Designing a minibinder against a DUF3019 domain-containing protein from Neisseria shayeganii

Target sequence: MNRQAVLSTVLLCCTTPLAHALDERDQGEYVVLNTEERPTAMQMRFFLSGAQWMMDGRQAPQAWRPVCRAEGPCRLIDADENDILAWKAVLPWHWQPLAFSCIKNQSMAFCRVTHSQDPNRRAYWMFALLNQPAQAIPLNRLR

Starting binder sequence: MKFSEDEFYEYLIEYLIFPGSDLLEELAKKEMSPEDKKLLRKVFSRFLPEEAVDSKLEFWEEFRKKQ

Computed backbone of the complex, before any changes:
Amino acid sequence: MNRQAVLSTVLLCCTTPLAHALDERDQGEYVVLNTEERPTAMQMRFFLSGAQWMMDGRQAPQAWRPVCRAEGPCRLIDADENDILAWKAVLPWHWQPLAFSCIKNQSMAFCRVTHSQDPNRRAYWMFALLNQPAQAIPLNRLR
Amino acid sequence: MKFSEDEFYEYLIEYLIFPGSDLLEELAKKEMSPEDKKLLRKVFSRFLPEEAVDSKLEFWEEFRKKQ
Repeated sequence: MNRQAVLSTVLLCCTTPLAHALDERDQGEYVVLNTEERPTAMQMRFFLSGAQWMMDGRQAPQAWRPVCRAEGPCRLIDADENDILAWKAVLPWHWQPLAFSCIKNQSMAFCRVTHSQDPNRRAYWMFALLNQPAQAIPLNRLR
Repeated sequence: MKFSEDEFYEYLIEYLIFPGSDLLEELAKKEMSPEDKKLLRKVFSRFLPEEAVDSKLEFWEEFRKKQ
């Protein structure tokens, strides 16, 4: 194996495709699950306004309240690869090779998980960022 | 016990979703037994540093005394 072939192989491994960013298909309503993975009353609604992710929250069945918008302390931004690697590490081993794409603020992250062979199969996690390490919180999509 | 683990978990999630919310102050207004406080510490310490939980409980107790 010559040096050129080895370098090309290493470069290809380092350029493995990143997870597809969160998009309009990830807009929706989500219920927070408890430690026994049963639904709580706590729900979130994520939606796009232009390129900006927004969040509403509620304790069902109360009305949705605006929480995170384009301005303010909980503005949602894209998480970087280092953030995602750190958060994945707290999950069981079978989640670790899956593709994650996330948005975050100072206190929490919202992540979509996809299987590379079936991108229409989507799962969702929240991460609490109030301590180190982050704490994983499972979500179910309602609609 | 007056509170369940699930109820304290929902309060924590409420705090996480609604940062800076007065919703945790509603918890502080409620009478909590020593057993309730122990359970709150168990749940909250999974997500917050223990010194932050201690500070919150101390603040809430002082707040309730002023009711």

Every structure and binding outcome described here is predicted by computation, and none has been measured.

1. What is the likely consequence of Y9L + Y15L + I17R + P49S for the binder's engagement of the target? Result: Probably far weaker engagement, so the starting design remains the current lead. In that design, binder Y9 hydrogen-bonds to the backbone of target L33, while binder Y15 and P49 rest against target L130 and N131, respectively. Binder I17 lies on target M42 and M44, a greasy patch that may suit a charged arginine poorly. The variant cannot be placed reliably, however, and no single mutation can be blamed.

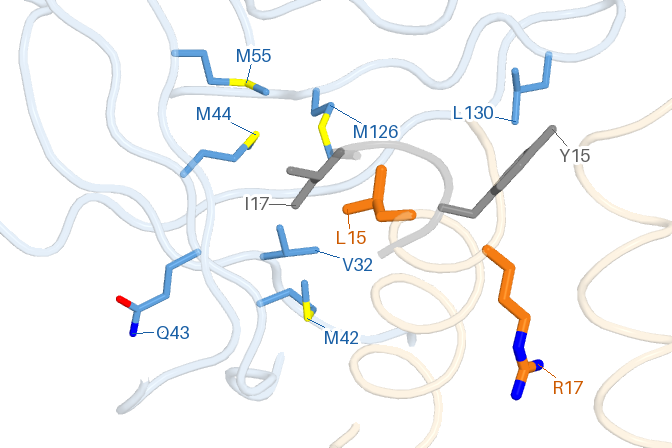
I17R and Y15L overlaid on the earlier pose near target M42, M44 and L130, with old side chains gray, new ones orange and target residues blue. Each close-up shows one of several predicted models, with close polar atoms joined by dashes; a bond that most other predictions lack is treated as absent in the text.

2. Does the L16F variant retain less affinity for the target than the current lead? Result: Yes, it is predicted to retain far less. Binder L16, in helix 1, nestles among target S107, M108, M126, A128 and L130. Phenylalanine is also hydrophobic but yields no dependable complex, which suggests that its rigid ring is too bulky for this space.

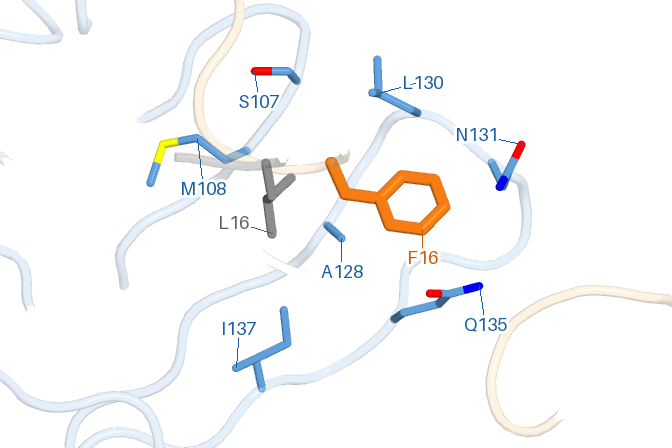
L16F with target S107, M108, A128 and L130.

3. Which label fits K2S + S4T + L16I + S55E: beneficial, detrimental or neutral? Result: Neutral in the prediction, and the mutations are not kept. Binder positions 2, 4 and 55 have no stable target contact before or after. I16 stays against target A128 and forms a backbone hydrogen bond to target S107, which may offset the loss of leucine's broader packing.

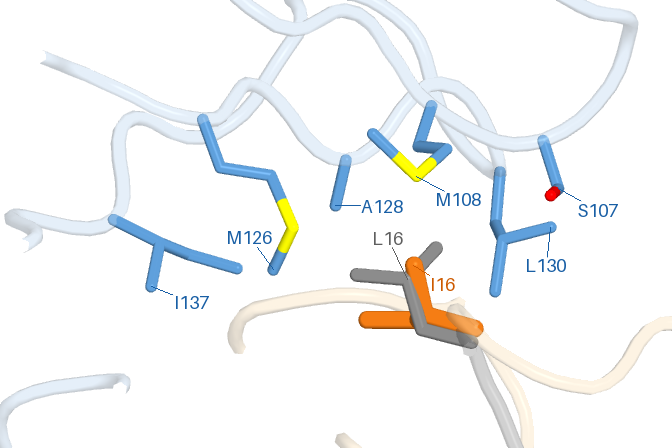
L16I with target S107, M108, M126, A128 and L130.

4. True or false: compared with the current lead, L16V changes binding very little? Result: False; predicted binding deteriorates. Valine makes a backbone hydrogen bond to target S107 and still meets target A128 and L130, but no longer reaches M108 or M126. Elsewhere, binder E10 gains a hydrogen bond to target Q59, while binder I17 loses target M42. Valine may be too small to fill the site.

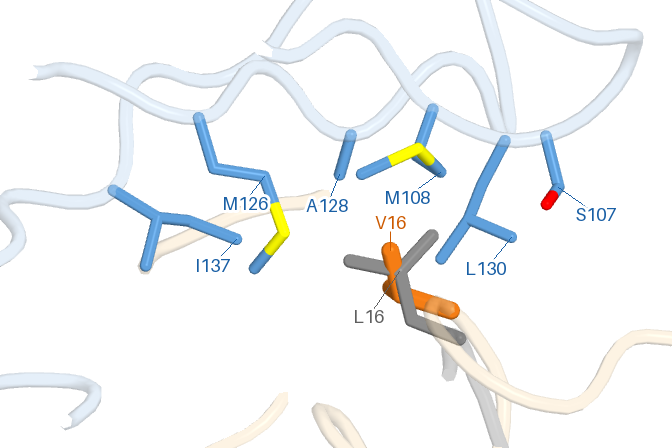
L16V with target S107, M108, M126, A128 and L130.

5. What would you predict for target engagement with Y9L + I17E + P19M + F47Y? Result: Probably far weaker engagement, with no reliable placement on the target. In the current lead, binder P19 touches target C74, and F47 in binder helix 3 lies against target A128, Q135 and I137. The variant alters both, removes the tyrosine at 9 and again puts a charge at 17, now a negative one. Any of these could contribute.

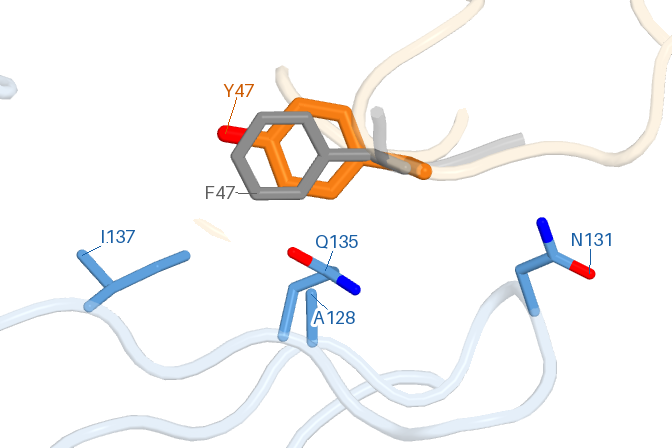
F47Y overlaid on the earlier pose near target A128, Q135 and I137.

6. Does the W60Y variant retain less affinity than the current lead? Result: No, it is predicted to hold more, and it becomes the current lead. Neither tryptophan nor tyrosine at this position in binder helix 4 makes lasting contact with the target, so the contacts do not explain the gain. An effect on the binder's own fold is possible.

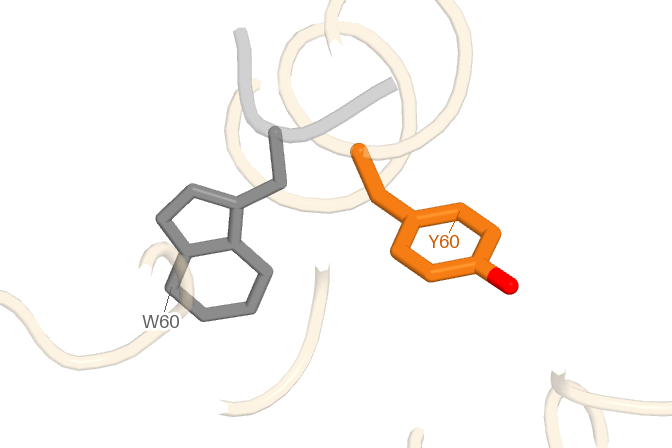
W60Y, with no target residue near enough to draw.

7. Is D6M + Y9G + L16F + R46L beneficial, detrimental or neutral? Result: Strongly detrimental in the prediction, and no trustworthy complex emerges. In the current lead, binder D6 hydrogen-bonds to target N34, which methionine is ill equipped to do, and binder R46 only grazes the target. Glycine removes the whole side chain at 9. L16F was damaging alone, although its share here is unknown.

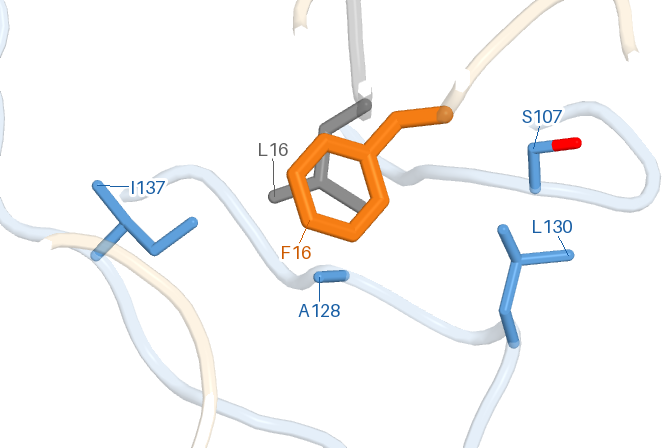
L16F with target S107, A128, L130 and I137.

8. True or false: Y9K leaves binding much as it is in the current lead? Result: False; modelled binding deteriorates sharply. Y9, in binder helix 1, lies against target N34 and T40 and hydrogen-bonds to the target's L33 backbone. With lysine, the binder finds no convincing position. This mutation isolates position 9 and suggests that a flexible, charged chain cannot replace tyrosine's flat ring and hydroxyl.

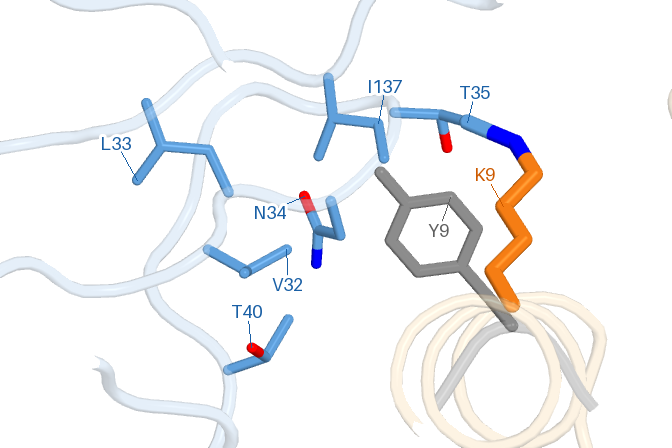
Y9K with target L33, N34 and T40.

9. What is R46A likely to do to target engagement? Result: Probably weaken it greatly. R46, in binder helix 3, only brushes target T35, Q135 and A136, and alanine is similarly marginal beside target N131 and Q135. Such light contacts do not explain so large a loss, though the long side chain or its positive charge may matter indirectly.

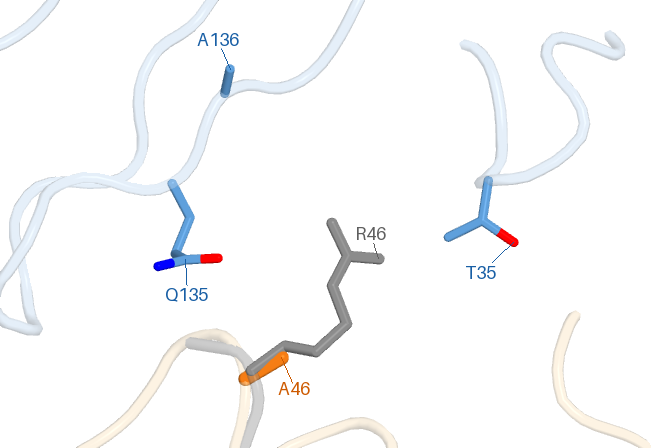
R46A with target T35, Q135 and A136.

10. Does the E5N + E10Q + I13M + E14Q variant retain less affinity than the current lead? Result: Yes, its predicted affinity is far lower, and its placement is uncertain. In the current lead, binder E10 hydrogen-bonds to the backbone of target A41, binder I13 sits among target V32, M42 and I137, and binder E14 touches target M42. Binder E5 has no steady partner. Either the lost negative charge or the reshaped side chain at 13 could be responsible.

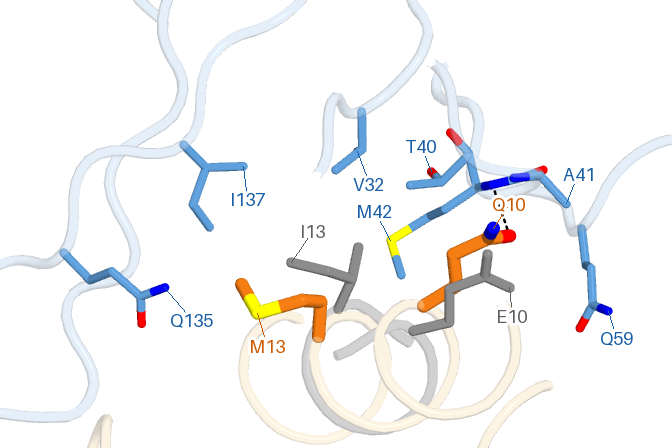
I13M and E10Q with target V32, T40, A41, M42 and I137.

11. Which label suits E14Y + L16I + L40F + R46K: beneficial, detrimental or neutral? Result: Beneficial in the prediction, and all four join W60Y in the current lead. Binder Y14 keeps its contact with target M42 and adds a hydrogen bond to target R65, as befits a ring with a polar tip. Binder I16 keeps target A128 and the backbone bond to S107 but loses L130. Binder K46 settles against target Q135, while position 40 still has no stable contact. Elsewhere, binder D6 gains a salt bridge with target R38, and binder I13 reaches target M126. The credit belongs to the set.

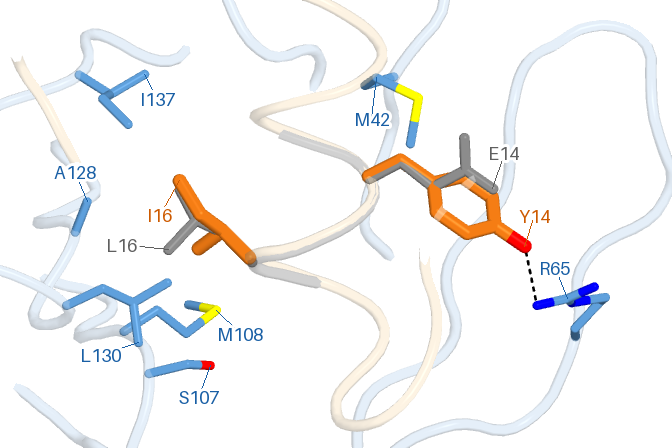
L16I and E14Y with target M42, R65, S107 and A128.

12. True or false: compared with the current lead, Y9L + E10T + Y15L + L23R changes binding very little? Result: False; predicted binding deteriorates severely, leaving no well-defined complex. Binder L23 only skims target Q59, but binder Y9 and E10 hydrogen-bond to the target backbone and binder Y15 covers target L130. Their shorter replacements may fail to reproduce those contacts.

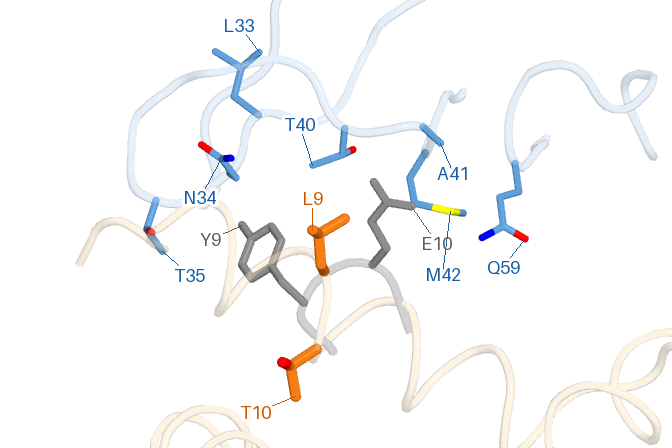
Y9L and E10T overlaid on the earlier pose near target L33, N34, T40 and A41.

13. What consequence do you predict for target engagement from P19Q? Result: Probably no real change, so proline stays. In this binder loop, glutamine keeps the contact with target C74, adds target C68 and hydrogen-bonds to target S107, while binder F18 gains target R58. However, binder D6 and I16 lose their respective hydrogen bonds to target N34 and S107, and binder I13 leaves target M126. Gains and losses appear to cancel.

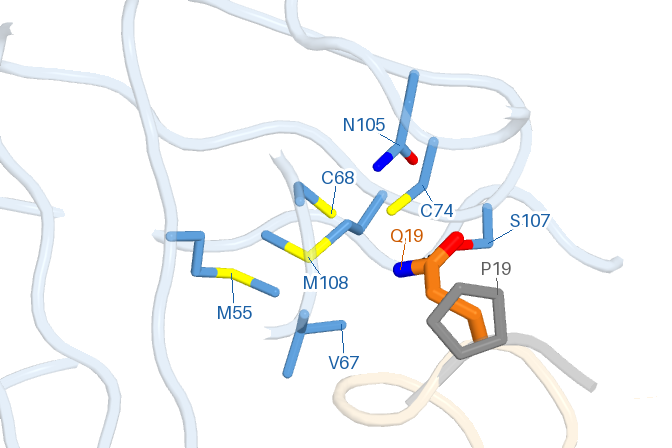
P19Q with target C68, C74 and S107.

14. Does the D6Y + E10V + F18W + P49R variant retain less affinity than the current lead? Result: Yes, it is expected to retain far less, and it cannot be positioned with confidence. Tyrosine cannot reproduce the salt bridge from binder D6 to target R38, and valine lacks the polar end of binder E10. Tryptophan may crowd the spot where binder F18 meets target G57, R65 and V67. These effects cannot be separated from that of P49R.

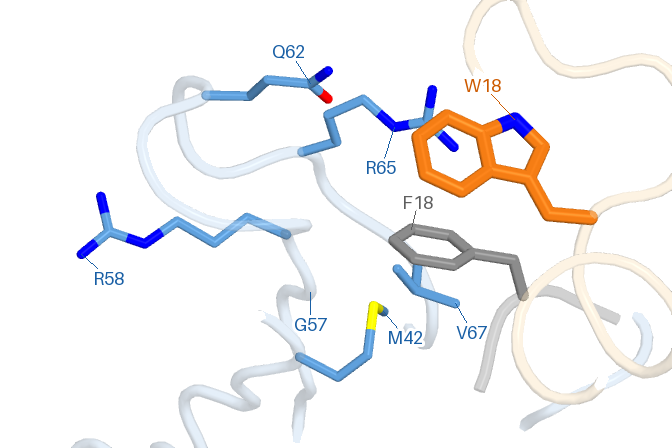
F18W overlaid on the earlier pose near target G57, R65 and V67.

15. Would you call I13M + Y14R + I16Q + F18V beneficial, detrimental or neutral? Result: Highly detrimental in the prediction, with no credible bound arrangement. Arginine puts a positive charge where binder Y14 bonded to target R65, which is also positive. Glutamine brings a polar group toward target A128, valine removes the ring at 18, and methionine reshapes position 13. Together they plausibly disrupt the central packing.

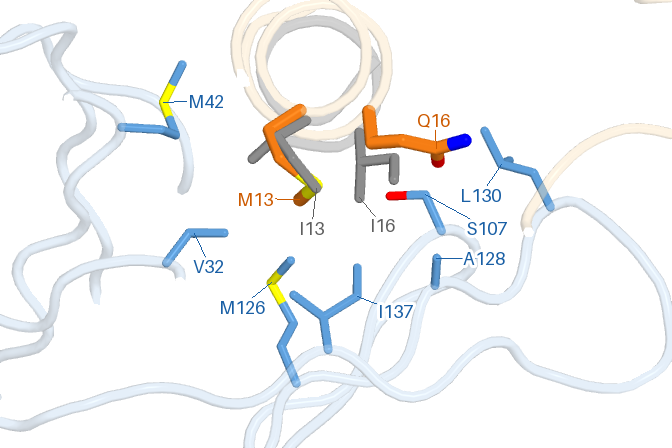
I13M and I16Q with target V32, M42, S107, M126 and A128.

16. True or false: L48A makes very little difference to binding relative to the current lead? Result: False; computed binding deteriorates. L48, in the loop after binder helix 3, leans on target L130 and makes a backbone hydrogen bond to target N131. Alanine keeps only a glancing contact with N131, and target M126 switches from binder I13 to I16. Leucine's bulk may hold the loop where its backbone can bond.

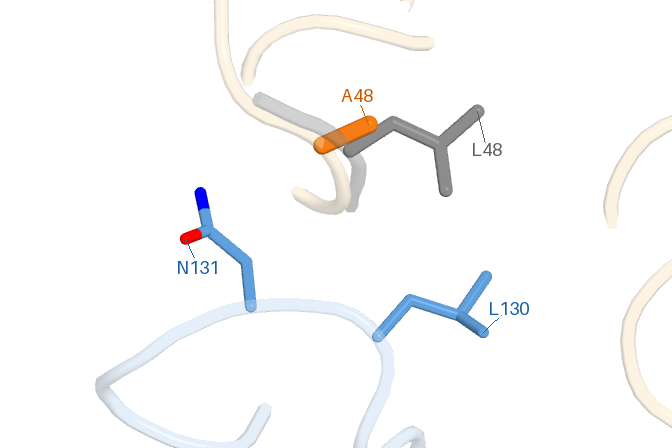
L48A with target L130 and N131.

17. How is E5S + Y9I + E10T + I17V likely to affect target engagement? Result: Probably far weaker engagement, with no dependable placement. Binder E5 merely brushes target T35, but binder Y9 and E10, which bond to the target backbone, are again replaced. Valine also shortens the side chain resting on target M42 and M44. Losing Y9 is a plausible cause, though it is not isolated here.

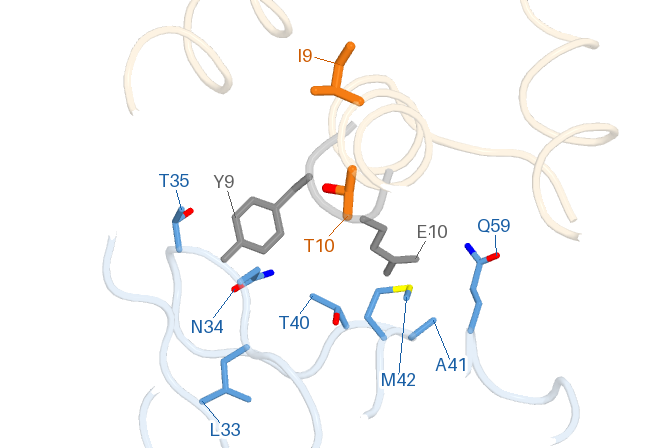
Y9I and E10T overlaid on the earlier pose near target L33, N34, T40 and A41.

The best design overall is variant 11, which carries E14Y + L16I + L40F + R46K + W60Y. It is predicted to bind far better than the starting design, and its interface is modelled with confidence.

Final binder sequence: MKFSEDEFYEYLIYYIIFPGSDLLEELAKKEMSPEDKKLFRKVFSKFLPEEAVDSKLEFYEEFRKKQ

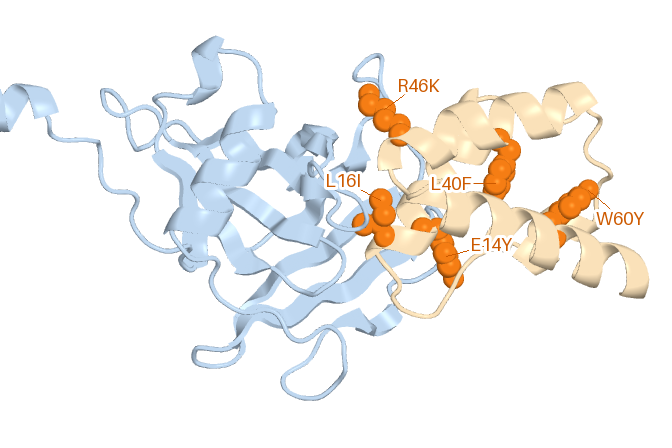
The whole final complex, with the target pale blue, the binder pale orange and the side chains that differ from the start as orange spheres.

For this target, the predictions favor a hydrophobic center on binder helix 1 and the loop after it. Binder I13 and I17 cover the patch around target M42, and binder F18 rests on target G57, R65 and V67. Position 16 does best with leucine or isoleucine, since valine fares worse and phenylalanine far worse.

Around that center, they favor polar contacts: binder Y9 and E10 bonding to the target backbone, binder D6 pairing with target R38, and binder Y14 reaching target R65. Of these, only Y9 was tested alone. A second patch uses binder F47 and L48 against the target surface around L130 and Q135, with a long, positive side chain apparently preferred at binder position 46. Position 19 accepts proline or glutamine, and tyrosine is favored over tryptophan at 60, away from the interface.

The predictions argue against lysine at binder position 9 and alanine at 46 or 48. With less certainty, because the evidence comes from combined mutations, they also disfavor the other replacements tried for Y9, changes to E10, I13 or F18, and a charge of either sign at 17.